Side-chain changes in a minibinder against a RelE/ParE family toxin

The binder covered a surface of helix, strand and loop on a Pasteurellaceae RelE/ParE family toxin from a type II toxin-antitoxin system, where aromatic side chains lay among charged ones. All structures and binding effects described here, however plausible, were computed rather than measured.

Target sequence: MNKISKRSLNFSVRALTELEDILTSVGEYTNSARSVAKLRSLFFEKFDFISEFPKAYKVQSDGSRYAFCQRYRIVYEYNEVENNVFILTVLHSLKKYP

Starting minibinder, 93 residues: MSREELRRELRAALEELRRRLKEDGHEIEEQGSEDIGPTEIIARYDKLSPEEKAMLEELRRRFGVKIERFERDGVDYVELSLTPENYRLLEEQ

Predicted starting complex, target first:
Amino acid sequence: MNKISKRSLNFSVRALTELEDILTSVGEYTNSARSVAKLRSLFFEKFDFISEFPKAYKVQSDGSRYAFCQRYRIVYEYNEVENNVFILTVLHSLKKYP
Amino acid sequence: MSREELRRELRAALEELRRRLKEDGHEIEEQGSEDIGPTEIIARYDKLSPEEKAMLEELRRRFGVKIERFERDGVDYVELSLTPENYRLLEEQ
């Protein structure tokens, strides 16, 4: 079967704010537009992967799923009925584990 | 090599890496599913043995998995993740 090559990809206000804050912080820390551009590309590469393979990652008890992008965890939900991906939050992957 | 053989070998190599890292006492971050097996693994690169580093390089060379190094708080990490091609291969059965 020819799967939908890309799902509808939506971002919560929280996730957009966190992503912007992350990229701004990296720009300030590194003083490097190249470093910011590289990280941005890695995030969007992963978002593209998630939109193509939304079920690649284990569903958690709260219904969410997550993927890694280097030091960050991308938390999302996939709605099979609506065939959409909703990016809920972006946070440090090795910090604040339950 | 057939796609079936390639799938089995990729799956087995990922499982062996995961097993070896856990047996050697590494703290790892991992993702995967029962159907596909390991799909993402993050470990401290500076803690890996030469043998474990060679296993990562073999996976990259033979199967084209993504290997990315990154630093967090002065600590050197490595992330293994699947490409879309890797995932499609494993998903096929």
């Amino acid at each position: 079967m020819n799967k939908i090559s890309k799902r509808s990809l939506n971002f919560s206000v929280r996730a957009l704010t966190e992503l912007e804050d992350i990229l701004t912080s990296v720009g300030e820390y590194t003083n490097s537009a190249r470093s910011v551009a590289k990280l941005r590309s890695l995030f969007f590469e992963k978002f593209d992967f998630i939109s193509e393979f939304p079920k690649a990652y284990k569903v958690q008890s709260d219904g969410s799923r997550y993927a890694f992008c280097q030091r960050y965890r991308i938390v999302y939900e996939y709605n099979e009925v609506e065939n959409n991906v909703f990016i809920l939050t972006v946070l440090h992957s090795l910090k604040k584990y339950p | 090599m057939s796609r079936e053989e390639l799938r089995r070998e990729l799956r087995a190599a990922l499982e062996e890496l995961r097993r070896r890292l856990k047996e050697d006492g590494h703290e790892i971050e991992e993702q995967g599913s029962e159907d596909i097996g390991p799909t993402e693994i993050i470990a401290r690169y500076d803690k890996l043995s030469p043998e474990e580093k060679a296993m990562l390089e073999e996976l990259r060379r033979r199967f084209g998995v993504k290997i990315e190094r990154f630093e967090r708080d002065g600590v050197d990490y490595v992330e293994l993740s699947l490409t879309p091609e890797n995932y499609r291969l494993l998903e096929e059965q």

At the start, the binder's four strands faced target Y57, Y66, F68, Q70 and R71, while its third helix rested on target F49, F53 and A56. Each round altered the working design, meaning the best one up to that point. Changes always refer to binder residues.

The first round, E29K+E79D, improved predicted binding and gave the new working design. In strand 1, K29 still lay against target F68 and also reached L94, although a salt bridge to target R73 became a pairing of like charges. In strand 4, the shorter D79 lost a hydrogen bond to the backbone of target Q70. Binder F70 gained contact with target L94, while binder E40 lost its contacts with target Y57 and the F68 backbone. The added packing around L94 may have outweighed the polar losses, but neither change was tested alone.

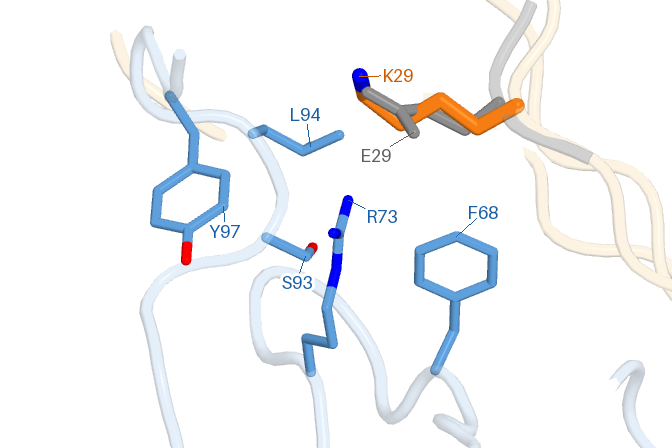
E29K near target F68, R73 and L94, with the old side chain gray, the new one orange and target residues blue. The close-ups each come from a single predicted structure, whose polar contacts are dashed; the discussion ignores those that don't recur across predictions.

Applied to this design, F70L+S81T was predicted to be highly detrimental and was discarded. Binder F70, in strand 3, had rested against target Q70, R71 and L94, whereas S81, in strand 4, only grazed target K46. The variant could not be placed reliably on the target. Leucine may have been a poor substitute for the broad aromatic ring, although the threonine could also have contributed.

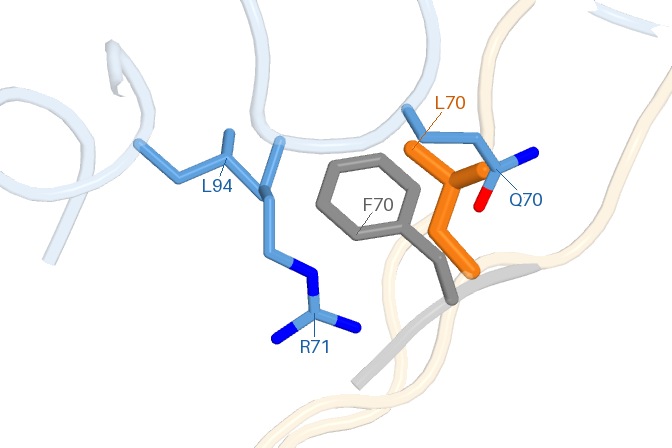
F70L with target Q70, R71 and L94.

For predicted binding, Q31R was severely detrimental, so glutamine stayed. This strand 1 residue had nestled among target Y57, Y66 and F68 while hydrogen bonding to the backbone of K58 and Y66. No dependable binding arrangement emerged with arginine. Its longer, charged side chain, which donates hydrogen bonds but cannot accept them, probably fitted poorly in a site that accommodated a neutral amide.

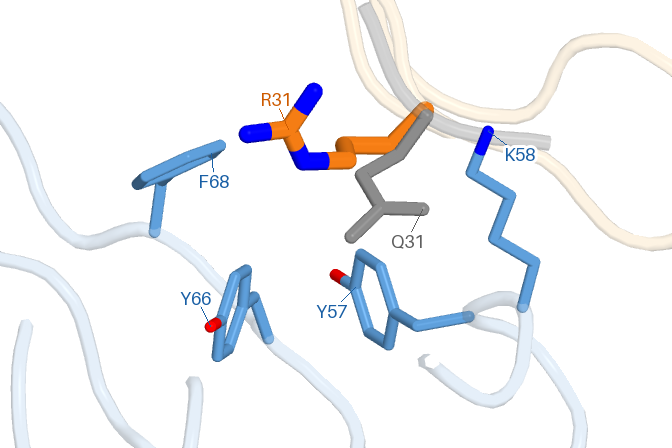
Q31R with target Y57, K58, Y66 and F68.

Judged against the working design, I42R+E91L diminished predicted binding and was dropped. In strand 2, R42 kept the isoleucine's contact with target F68 and added hydrogen bonds to target S93 and the Q70 backbone. In helix 3, L91 settled against target F53, which glutamate had only brushed. Binder Q31, S33 and E40 gained interactions with target Y66, A56 and Y57, respectively, though E40 no longer packed against F68. These mostly added contacts did not explain the decline.

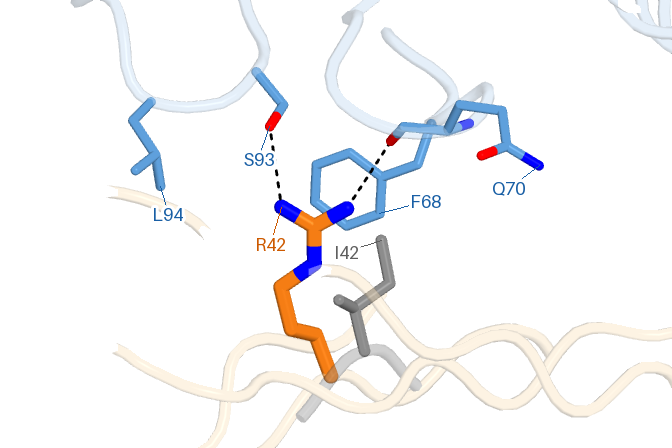
I42R with target F68, Q70, S93 and L94.

With I42V+Y87Q, modelled binding worsened sharply, and neither change was kept. Binder I42 had touched target F68, and Y87, in helix 3, had covered target F49, F53 and A56. The variant's position on the target was uncertain. Both changes removed nonpolar surface facing aromatic residues, so either or both could have been responsible.

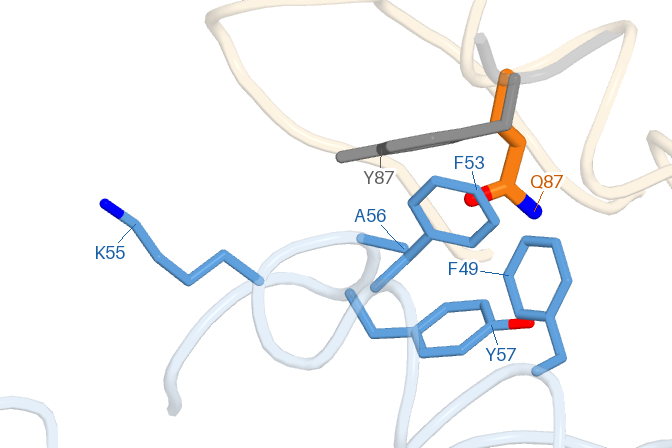
Y87Q, overlaid on the earlier design's pose, with target F49, F53 and A56.

Applied next, E30Q+E68L was predicted to be detrimental and was set aside. Binder E30, in strand 1, had skimmed target Y66 and F68, and Q30 skimmed only F68. Position 68, in strand 3, made marginal contact with target L42 before and after. Such small differences explained little, though removing negative charge may have reduced attraction to the target's basic residues.

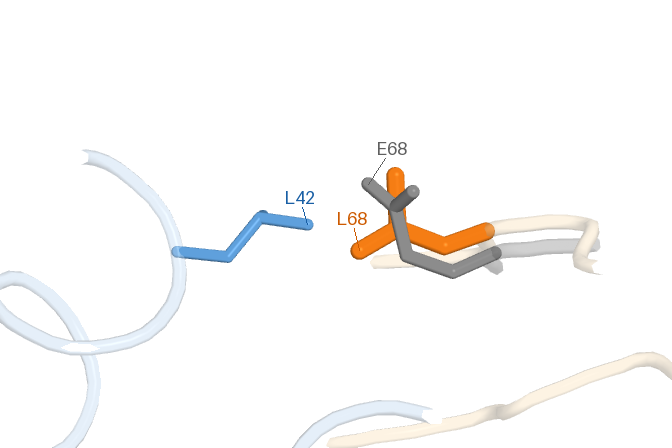
E68L with target L42.

For predicted binding, R72N+E91T was strongly beneficial, and the pair entered the working design. Binder R72, in strand 3, had held its positive charge close to target R71. N72 preserved the packing against target R71 and L94 and added a hydrogen bond to target H92, while T91 gave up a faint contact with target F53. Relief of repulsion and the new hydrogen bond offered a likely explanation, but this round did not separate the two changes.

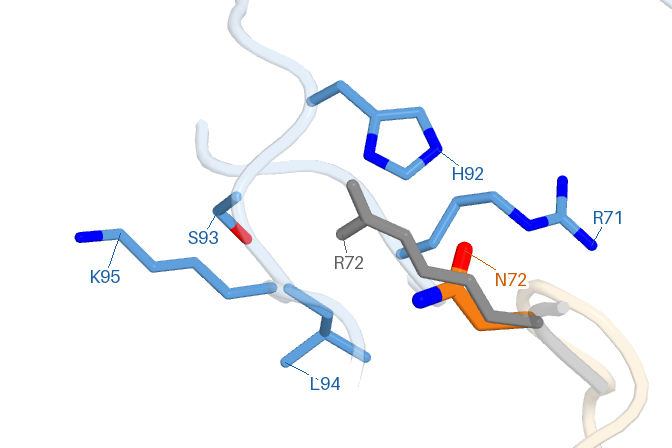
R72N with target R71, H92 and L94.

Judged against this new working design, R69K+Y87F weakened computed binding and was not retained. Position 69, in strand 3, had no lasting target contact with either side chain, and F87 covered target F49, F53 and A56 just as tyrosine had. The tyrosine hydroxyl or an indirect role of R69 may have mattered, but the contacts revealed no cause.

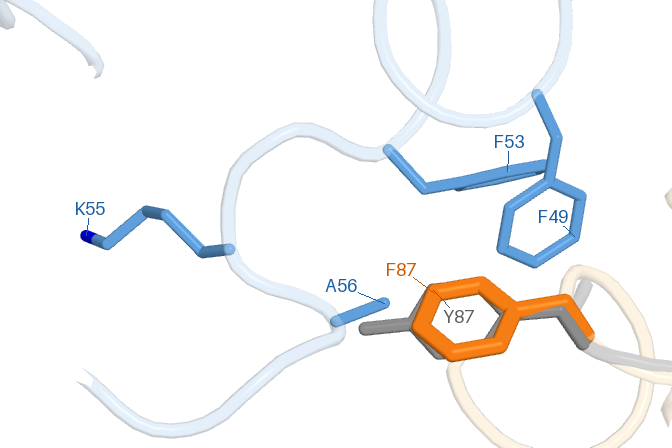
Y87F with target F49, F53, K55 and A56.

With Q31E+Y87F, predicted binding worsened, leaving the working design as it was. F87 again kept the same partners. E31 remained against target Y57 and F68 but lost the packing with Y66 and the hydrogen bonds to the K58 and Y66 backbone. New hydrogen bonds from binder E40 to target Y57 and from binder N72 to the target L94 backbone apparently did not compensate. Glutamate lacks the amide's hydrogen bond donor, a plausible cost, although Y87F might also have accounted for the result.

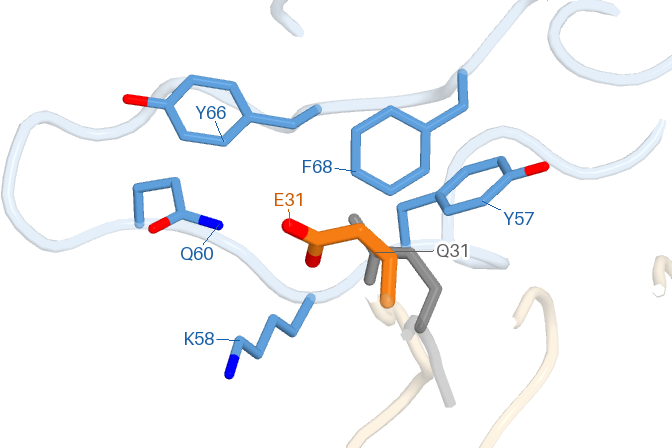
Q31E with target Y57, K58, Y66 and F68.

Applied alone, I42R was predicted to be detrimental, and isoleucine remained. Arginine again lay against target F68 and hydrogen bonded to S93 and the Q70 backbone. Binder T39 and E40 gained interactions with target A56 and Y57, respectively, but binder Q31 lost its bond to the target K58 backbone and binder N72 left target L94. Arginine was thus unfavorable even without E91L, perhaps because partly burying a charge beside F68 cost more than its hydrogen bonds returned.

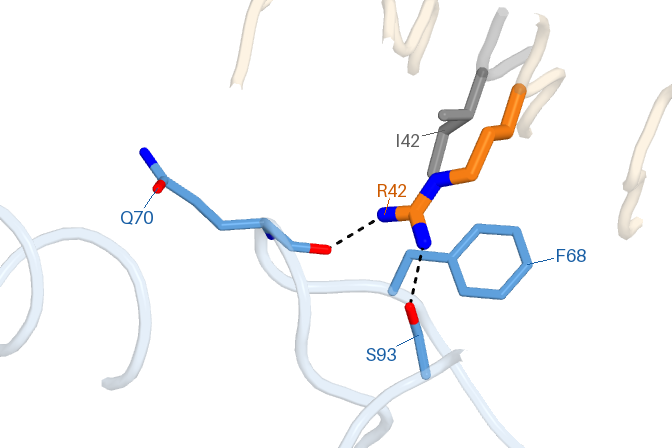
I42R with target F68, Q70 and S93.

For modelled binding, F70M+Y87F was highly detrimental, and the pair was rejected. M70 retained contact with target Q70 but lost R71 and L94, while F87 kept its contacts and binder E71 gained a salt bridge to target R71. The decline exceeded those in the other rounds containing Y87F, suggesting that flexible methionine, perhaps like leucine earlier, could not replace the ring at position 70.

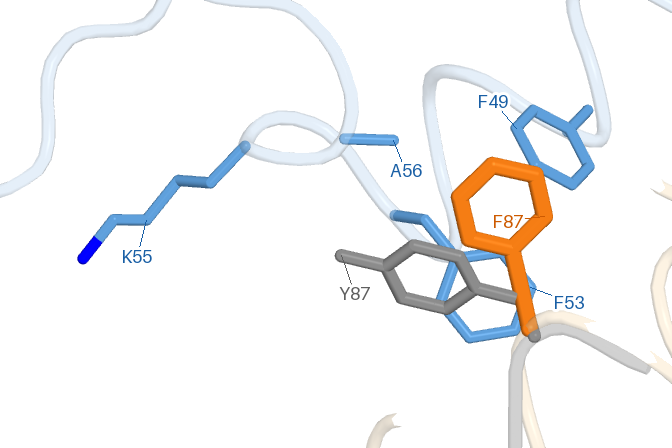
Y87F beside target F49, F53, K55 and A56.

Judged against the working design, E27D+D73E made little difference to predicted binding and was not adopted. Both changes preserved the charge of binder loop residues that had no steady hold on the target before or after, which was consistent with the neutral result.

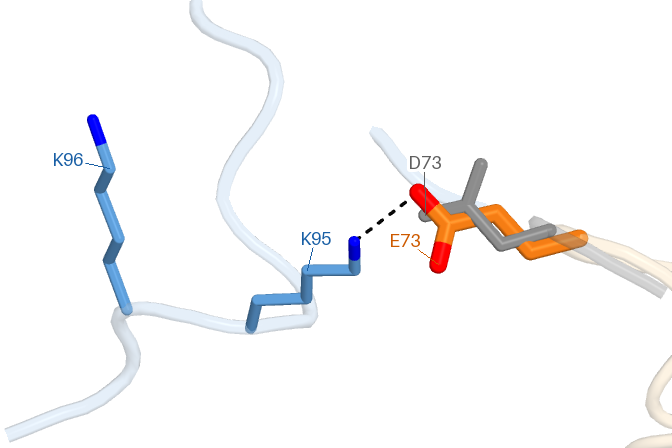
D73E with target K95 and K96.

With T39V, predicted binding improved, and the change was carried forward. In strand 2, threonine had only brushed target A56 and Y57, whereas valine packed against F49 and Y57. Valine has nearly the same shape, with a methyl in place of the hydroxyl, and probably suited these aromatic neighbors better. The gain came even though binder Q31 lost its hydrogen bond to the target K58 backbone.

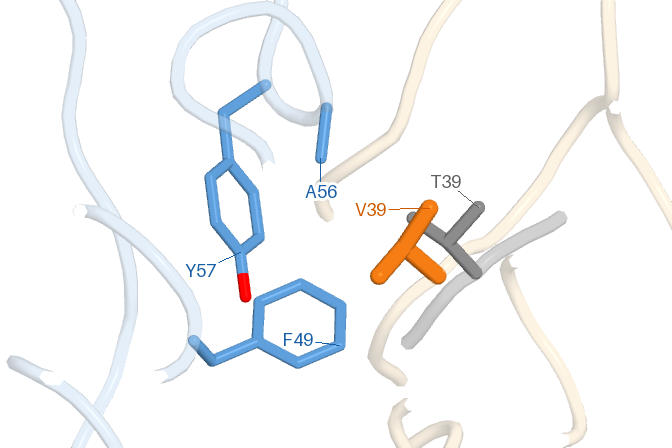
T39V with target F49, A56 and Y57.

Applied to the updated design, D76E+T91E was predicted to be roughly neutral and was not kept. Position 76, in strand 4, made no persistent target contact in either form, and E91 regained its faint touch on target F53. That glutamate could return at little apparent cost suggested that R72N had supplied most of the earlier gain from R72N+E91T.

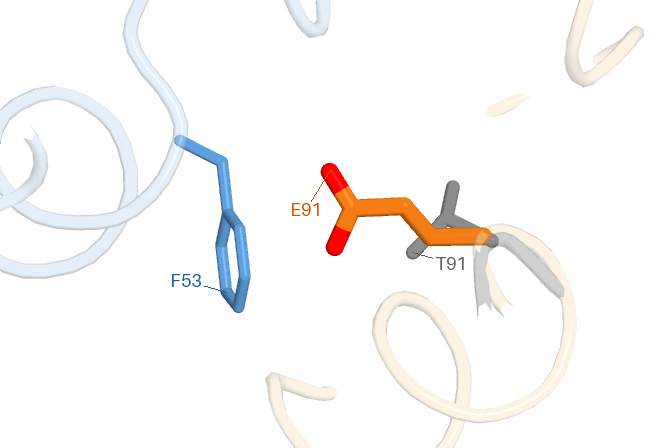
T91E with target F53.

For computed binding, E68M+D79Q was severely detrimental, and both changes were discarded. By this stage binder E68 formed a salt bridge with target K38, while D79 lightly touched target Q70. The variant yielded no trustworthy model of the complex. Loss of the salt bridge, or of negative charge more generally, may have been responsible, but the individual effects were unresolved.

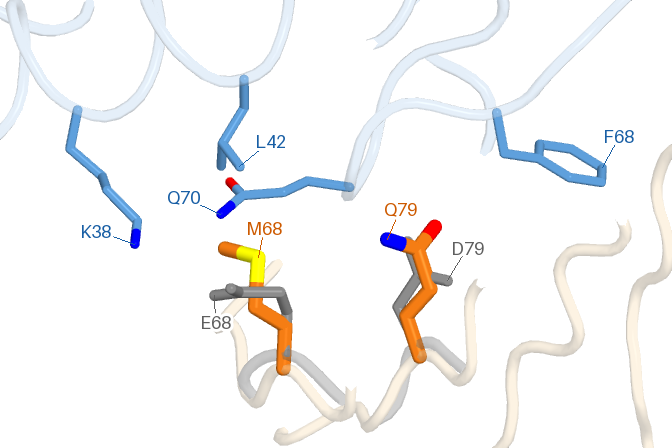
E68M+D79Q, overlaid on the earlier design's pose, with target K38, L42, F68 and Q70.

Judged against the working design, R18K left predicted binding about the same and was not adopted. This helix 1 position kept its positive charge and had no sustained target contact with either side chain.

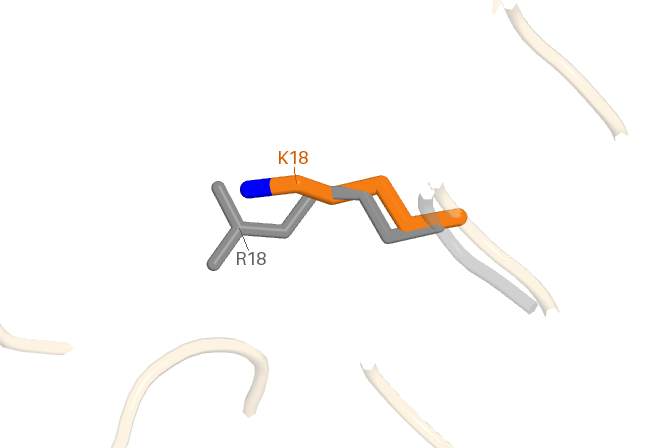
R18K, with no target residue close enough to be drawn.

The best design overall carried E29K+T39V+R72N+E79D+E91T. It was predicted to bind far better than the starting design, and its interface was modelled with confidence.

Final sequence: MSREELRRELRAALEELRRRLKEDGHEIKEQGSEDIGPVEIIARYDKLSPEEKAMLEELRRRFGVKIERFENDGVDYVDLSLTPENYRLLTEQ

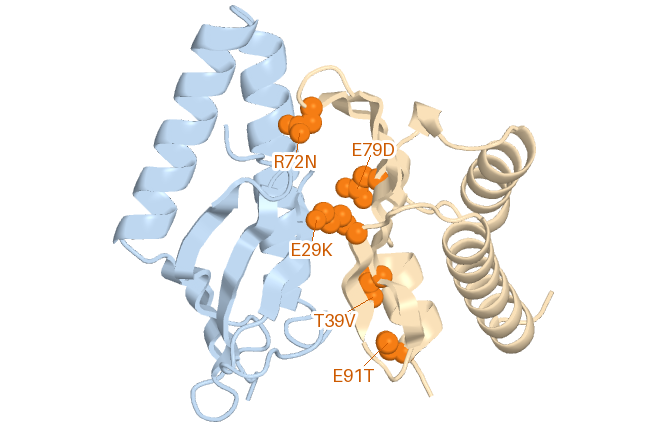
The whole final complex, with the target pale blue, the binder pale orange and side chains that differ from the start as orange spheres.

Taken together, the predictions favored a binder that covered the target's aromatic residues with well-fitted side chains: valine at 39 against target F49 and Y57, isoleucine at 42 against F68, and P84 with Y87 over F49 and F53. They favored a neutral amide at 31 that could hydrogen bond to the target backbone. On the evidence of paired changes, they also favored an aromatic ring at 70 spanning target Q70, R71 and L94, a small neutral amide at 72 beside target R71 and H92, and K29, reaching target F68 and L94, together with D79. Salt bridges from binder E40, K66, E68 and R88 to target K46, E45, K38 and E52, respectively, completed the modelled interface, though of these binder residues only E68 was varied.

The predictions disfavored arginine at 31 or 42, along with combinations that put glutamate at 31, replaced F70 or Y87, or removed the acid at 68. Conservative changes confined to positions off the interface offered little. Added hydrogen bonds and salt bridges did not reliably improve predicted binding, whereas a small, well-matched nonpolar group at position 39 did.